Scientist: The target is a YncE family protein: MPLQLTGHVELPAHKGNGGFDHAAVHAATGHVYVAHTANDAIDVFDPATCKHLYSIPGLTAVAGALVSDESQLVFTSNRGENTIGVFAPGTGPEVTKIAVGERPNGLAYDARRRLVLAANVGDPSVPHSYTLSMVDLDARALRSAIEVPGRTRWTVFDADAQAFYVNIMEPSQIVVVDAGQPDRVARILPIPAGGAHGLDFDPATRRLFCACDAGVLVTLDAGTGKVLNQGKLSGVPDVVWFNPKRRHLYVAVGDPGVVDVFDTTTMKSLGSVATEKGAHTTAFPPTGDILIAFLPQTHRAAIFSVL

The starting design is a 74-residue minibinder: MFKREYIRNPVHIRSLILKAQEDGNKEAIRVLKKILHSYVKLKKPLTKEDVEVFRKVAPDSLDYIDKHFPKYLQ

In silico complex, binder last:
Amino acid sequence: MPLQLTGHVELPAHKGNGGFDHAAVHAATGHVYVAHTANDAIDVFDPATCKHLYSIPGLTAVAGALVSDESQLVFTSNRGENTIGVFAPGTGPEVTKIAVGERPNGLAYDARRRLVLAANVGDPSVPHSYTLSMVDLDARALRSAIEVPGRTRWTVFDADAQAFYVNIMEPSQIVVVDAGQPDRVARILPIPAGGAHGLDFDPATRRLFCACDAGVLVTLDAGTGKVLNQGKLSGVPDVVWFNPKRRHLYVAVGDPGVVDVFDTTTMKSLGSVATEKGAHTTAFPPTGDILIAFLPQTHRAAIFSVL
Amino acid sequence: MFKREYIRNPVHIRSLILKAQEDGNKEAIRVLKKILHSYVKLKKPLTKEDVEVFRKVAPDSLDYIDKHFPKYLQ
């Protein structure tokens, strides 16, 4: 079994609607920053000591979290207030907020250009609100916005190709934005399974891993868009992490509450580990030796050792 | 493409609200939130009072404001 449960971190109880969403890890400290959407806050915890350290409040319905170890910055997507947050890792930060489009969720970052992509899920009551906000951190403002055909999902940055990849739920596709021309879509990669959702990227093999609501894991060549594999998932997926050390892929499936595990060399299933019904998000430290699953029913983070 | 200073753009209005909050300008915050709700979301016309506050807090949008509301601003 490639994942073994080793412990839990107690996190603050939910104050409102929602649960946990995306998380990111600050490599130098190992601290995890998780969007606690129900509490309008980021919870910060240390998986090595299994301790909740503090929370960063005032981030309305926060959904996304991203860390740039290169820039020593934490980014949040504050879905309920249509801003992103930017702050330094550590206790008691001064949060800079930058206005973006409607209901930002996915985040990606080009550290060279200091350019943040916020993938906006949109608001049906706001025309043309399915957009990507391209934020210039130095100007603290949008550099551009790109209209897309539907609800955005997750996004990643490819530093080698200088490109952002963004999942669109419907039509199921990946849009590609050249970081050098961030005012337009450069390419579209069709996805043959409905409801593109979670996304991660292996830069060594140039492969995109796109987990789809149809219960299909689609593997693509990032350069050509060629579909290389279609695998079966246990249900509707959310967060996807690629482990380059083990060449594993971890796909969180909130119903029934499992992490599906794949060998990325063969794209064969290595089985599933149980989490908790509703557990659809995870964190993966860059050390590659643990996976963390967020358990919304019990207000905890589950720590798994990678084997 | 995207017009940076367009006054019906909710991102533009939210940026002005964030700036007004930093400055502690309570009148600007109140009027800008009204503009975001009434003008942008509900498509109601701007009042003369709204335009006057908007001119003070959004000098980069003055050309657009003057083009669309010239008779009401003079």

Where do they meet?

Colleague: The binder's first helix lies against the target's K97–A99 strand and V100–E102 loop, with N82, T83 and L142 alongside. All structures and binding outcomes here are computed, and none is measured.

Scientist: Binder R14 rests on target N82, hydrogen-bonds to the V100 backbone and forms a salt bridge with E102. What does R14P do?

Colleague: It is predicted to destabilize the complex, and no reliable pose emerges. Proline probably cannot replace those polar interactions, and it may also distort the helix.

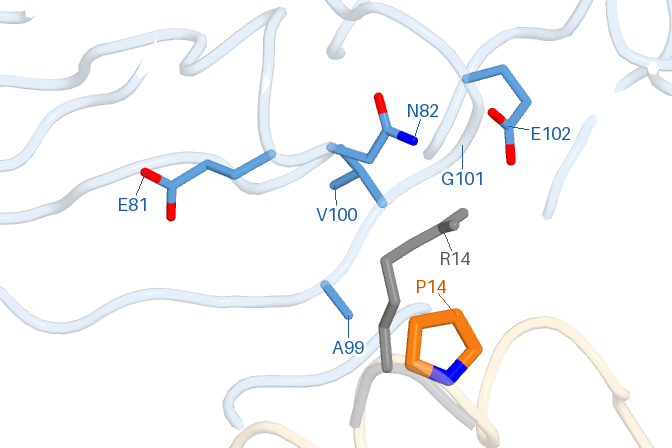
R14P overlaid on the starting pose near N82, V100 and E102, with the old side chain gray, the new one orange and target residues blue. In every panel, a dashed line is a polar contact in that particular model; the discussion ignores those that don't recur across predictions.

Scientist: Binder S15 only grazes target A99. What about S15T?

Colleague: Predicted binding is essentially unchanged. The pose shifts, but threonine still just grazes A99, so its extra methyl seems to add little here. The starting design remains the current lead.

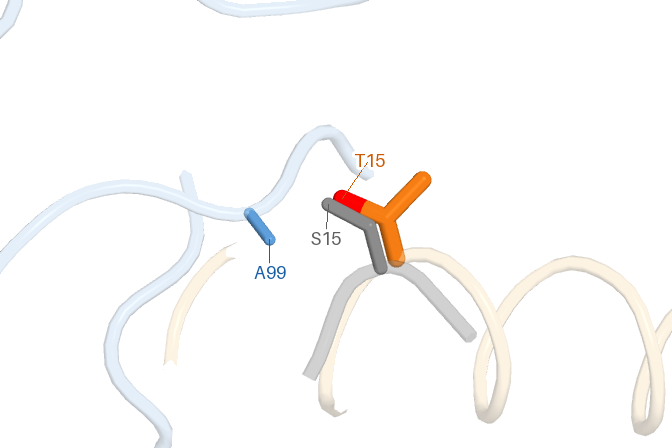
S15T beside target A99.

Scientist: Binder L18 sits against target T83, K97, I98 and A99, while binder K41, on the second helix, brushes S125. How does L18Y+K41R fare?

Colleague: This candidate is predicted to bind worse, with its placement uncertain. Tyrosine may be too bulky against the strand, but the two mutations' effects cannot be separated.

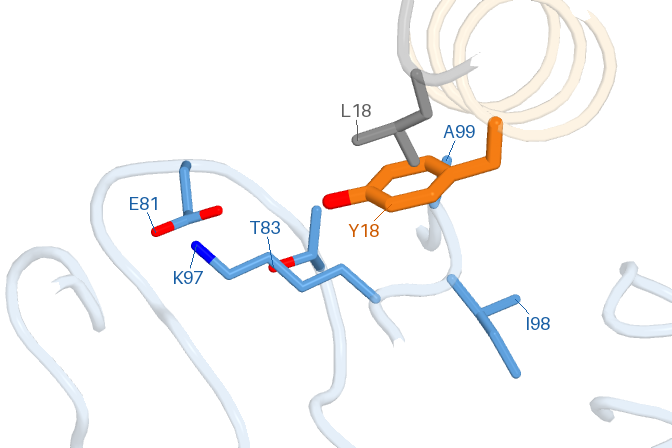
L18Y near target T83, K97, I98 and A99.

Scientist: And R14V, replacing the arginine that reaches N82, V100 and E102?

Colleague: It is expected to reduce affinity, and the pose is unresolved. Valine is short and nonpolar, so it presumably forfeits both the hydrogen bond and the salt bridge.

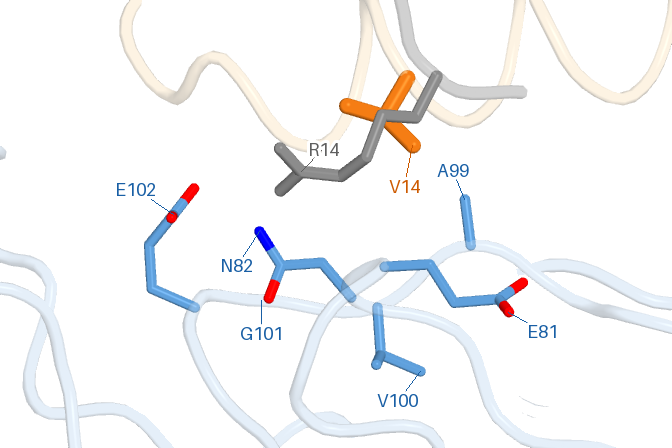
R14V overlaid on the starting pose near target N82, V100 and E102.

Scientist: What does R14Q make of those same contacts?

Colleague: Predicted binding is weaker, without a dependable pose. Glutamine can donate hydrogen bonds but is shorter and neutral, suggesting that polarity alone is insufficient.

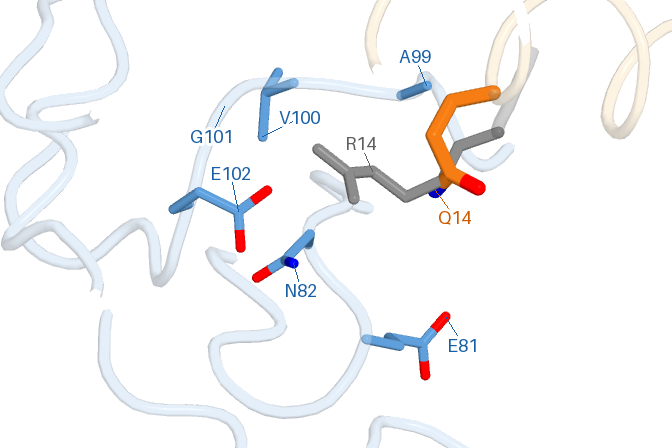
R14Q overlaid on the starting pose near target N82, V100 and E102.

Scientist: What happens with S15E, where serine skims target A99?

Colleague: The mutation is predicted to destabilize the complex, leaving no clear arrangement. Threonine is tolerated, so perhaps glutamate's length or charge fits poorly beside a nonpolar alanine.

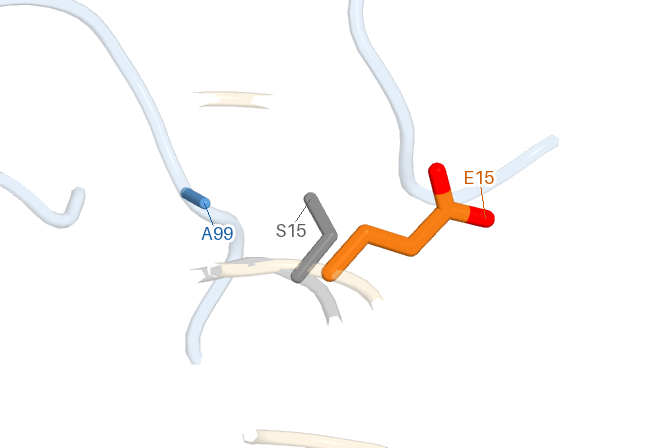
S15E overlaid on the starting pose beside target A99.

Scientist: Binder V11, in the first helix, nestles against target A99, V100 and L142. What about V11A?

Colleague: It is predicted to bind worse and has no trustworthy pose. Removing two methyl groups likely leaves that hydrophobic patch underfilled.

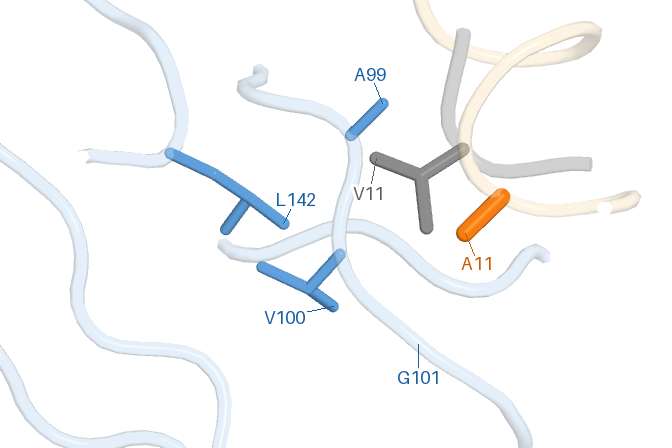
V11A overlaid on the starting pose near target A99, V100 and L142.

Scientist: And K41M, given the lysine's faint contact with target S125?

Colleague: Predicted binding weakens, and the binder's position becomes uncertain. Methionine removes a positive charge, but so light a contact does not explain the result.

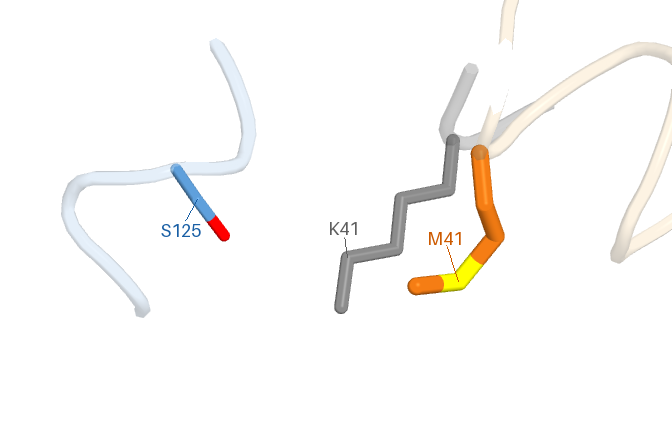
K41M overlaid on the starting pose beside target S125.

Scientist: I7L+V11A changes a first-helix isoleucine with no stable target contact, plus the valine on A99, V100 and L142. What follows?

Colleague: The pair is expected to reduce affinity, with no settled pose. V11A alone does likewise, so leucine apparently fails to compensate.

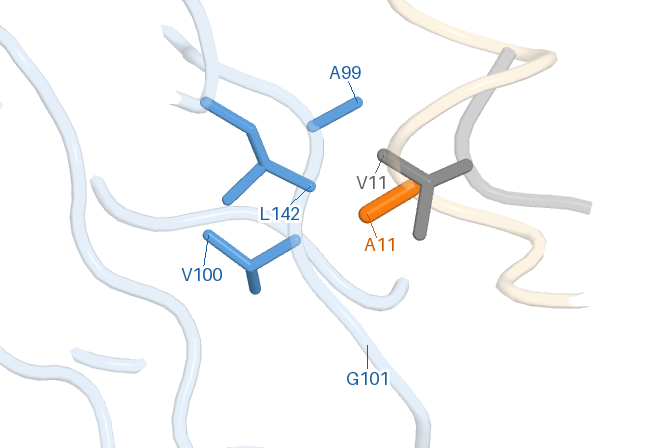
V11A near target A99, V100 and L142.

Scientist: How does V11D do on that same patch?

Colleague: It is predicted to destabilize the complex and cannot be placed reliably. Aspartate probably loses hydrophobic packing, as alanine would, while also paying to bury a charge.

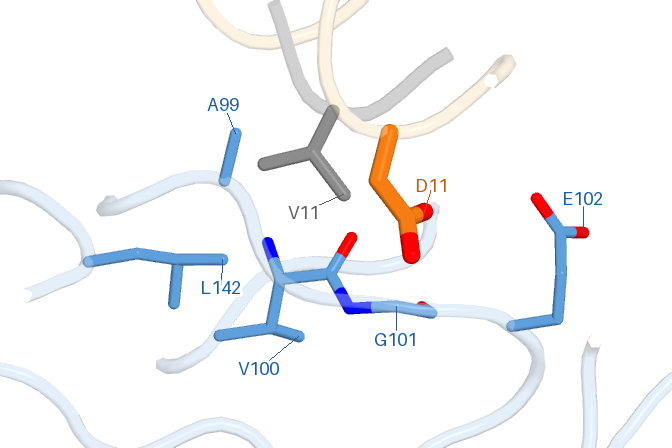
V11D overlaid on the starting pose near target A99, V100 and L142.

Scientist: What about L18I, where leucine covers target T83 and K97 through A99?

Colleague: Predicted binding stays about level. Isoleucine loses T83 but keeps the other contacts, so a similarly sized hydrophobic residue seems adequate. The starting design is still the current lead.

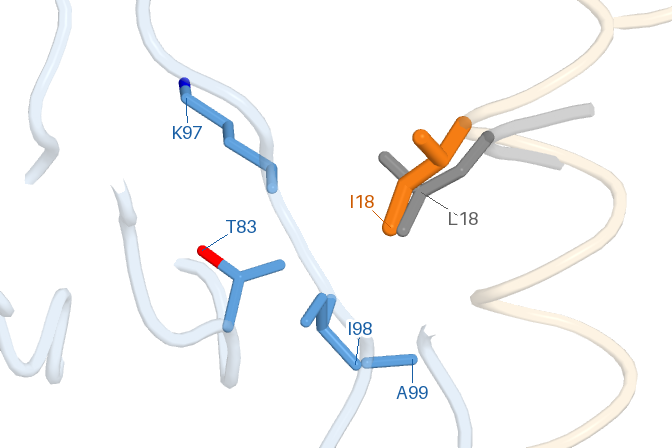
L18I near target T83, K97, I98 and A99.

Scientist: Binder P10, in the first helix, makes a glancing contact with target E102. What does P10A do?

Colleague: It is predicted to stabilize the complex and becomes the current lead. Alanine has no lasting target contact, but the pose shifts. Binder Y6 now meets target P127, binder V40 meets V126, and binder K41 forms a salt bridge with D123. Removing proline may relax the helix, bringing the binder against this additional target loop.

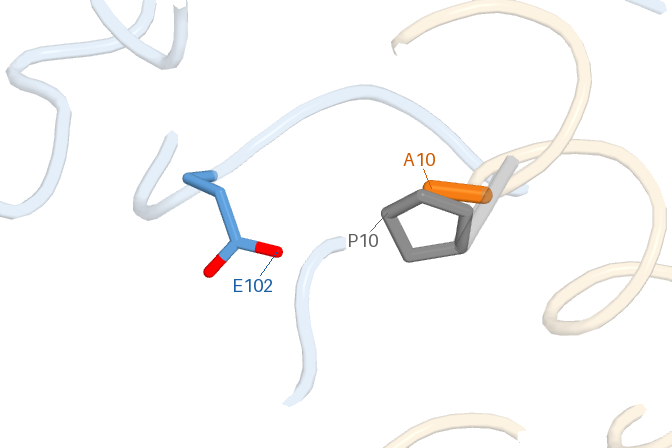
P10A beside target E102.

Scientist: With P10A in place, what about S15T? The serine still barely reaches target A99.

Colleague: Predicted binding is much stronger, making P10A+S15T the current lead. Threonine lightly touches target A99, R140 and A141. Binder Y64 gains contact with A141, while binder L18 loses T83. The extra methyl may suit the adjusted pose, though such light contacts hardly explain the size of the gain. A neutral mutation in one background can matter in another.

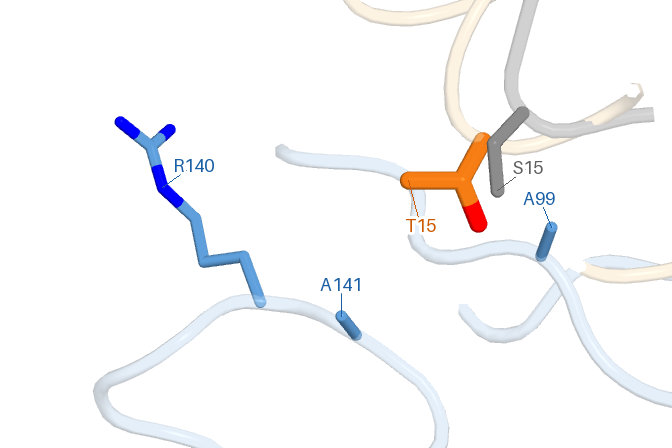
S15T near target A99, R140 and A141.

Scientist: Binder V40, on the second helix, now only brushes target V126, and binder D60, in a loop, has no persistent contact. How does V40I+D60N fare?

Colleague: It is expected to enhance affinity, and both mutations join the current lead. I40 packs against V126, binder I7 gains target S129, and N60 still makes no regular contact. Isoleucine's extra carbon plausibly improves the hydrophobic fit, but neither mutation can be credited alone.

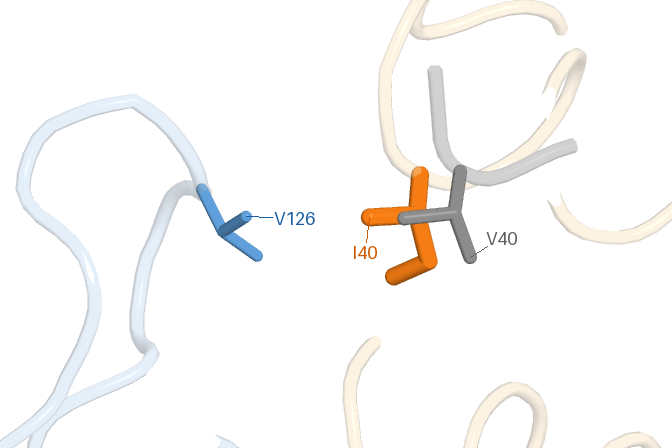
V40I beside target V126.

Scientist: Binder R14 now lies against target A99 as well as engaging N82, V100 and E102. What about R14W?

Colleague: This candidate is predicted to bind far worse. Tryptophan keeps A99 and hydrogen-bonds to the backbone of target E81 and N82, but the V100 bond and E102 salt bridge disappear. The pose shifts, and binder I7 loses S129, while binder K43 loses its hydrogen bond to the S125 backbone. The new bonds apparently cannot replace arginine's.

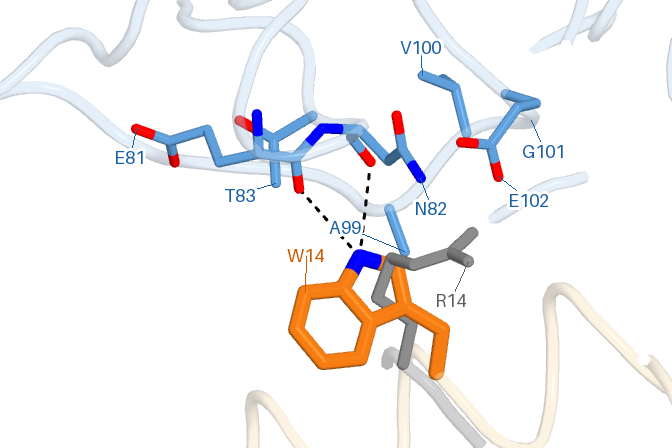
R14W near target E81, N82, A99, V100 and E102.

Scientist: Binder Y6, in the first helix, rests on target P127, and L18 on I98 and A99. What does Y6K+L18I do?

Colleague: It is predicted to destabilize the complex greatly, and no credible pose remains. Aromatic rings pack well against proline, so losing tyrosine is a plausible cause. But L18I is only known to be tolerated in the starting design, and it could contribute here.

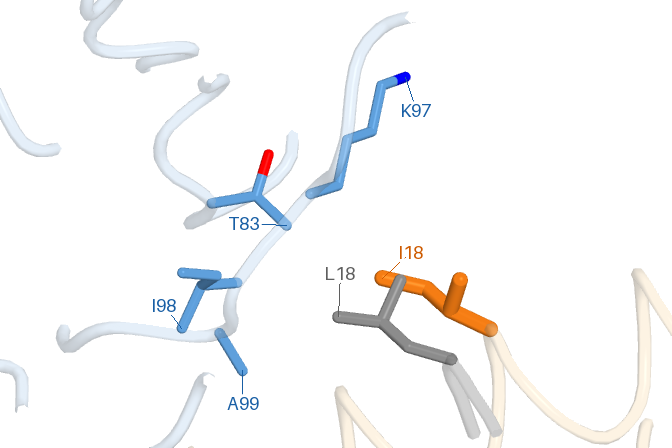
L18I overlaid on the current lead's pose near target K97, I98 and A99.

Scientist: And R14S, in place of the arginine spanning target N82, A99, V100 and E102?

Colleague: Predicted binding is far weaker. The binder adopts a different pose, in which serine has no consistent target contact. Arginine's reach and charge probably help fix the binder's orientation.

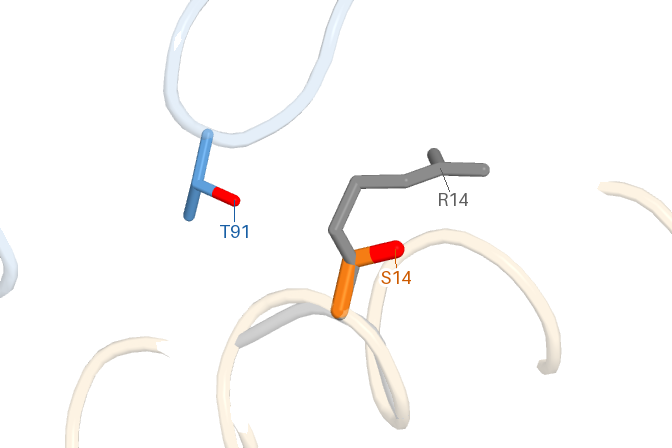
R14S near target T91, with the earlier binder overlaid on the new pose.

Scientist: Which design comes out best overall?

Colleague: P10A+S15T+V40I+D60N, which has a confidently modelled interface and is predicted to bind far better than the start: MFKREYIRNAVHIRTLILKAQEDGNKEAIRVLKKILHSYIKLKKPLTKEDVEVFRKVAPNSLDYIDKHFPKYLQ

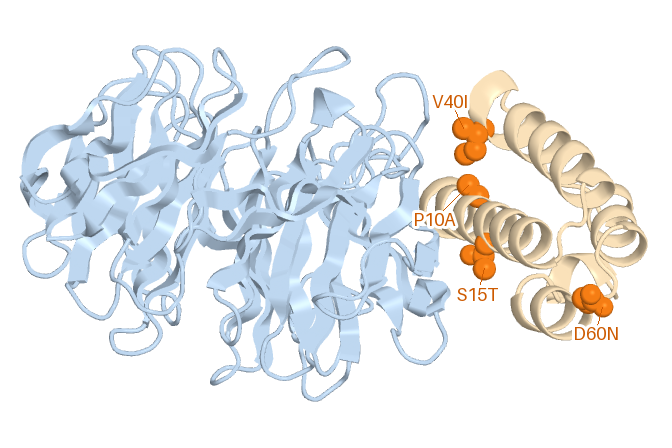
The final complex, with the target pale blue, the binder pale orange and the mutated side chains as orange spheres.

Scientist: So what does this target want from a binder?

Colleague: The predictions favor a helix anchored by arginine at binder position 14, pairing with target E102 and hydrogen-bonding to the V100 backbone. Beside it, they favor valine at 11 against A99, V100 and L142, and a medium-sized aliphatic residue at 18 against I98 and A99. Alanine is preferred to proline at 10 and, with that change, threonine to serine at 15, although neither is a main contact.

The target's D123–S129 loop offers another surface. In the best model, binder Y6 lies on P127, I40 on V126, and I7 on H128, S129 and nearby T131. Binder K41 pairs with D123, and K43 hydrogen-bonds to the S125 backbone. This suggests nonpolar packing flanked by lysines.

The predictions argue against every tested replacement for R14, a smaller or acidic residue at 11, glutamate at 15 and methionine at 41. Tyrosine at 18 and lysine at 6 are also suspect, though each appears only alongside another mutation.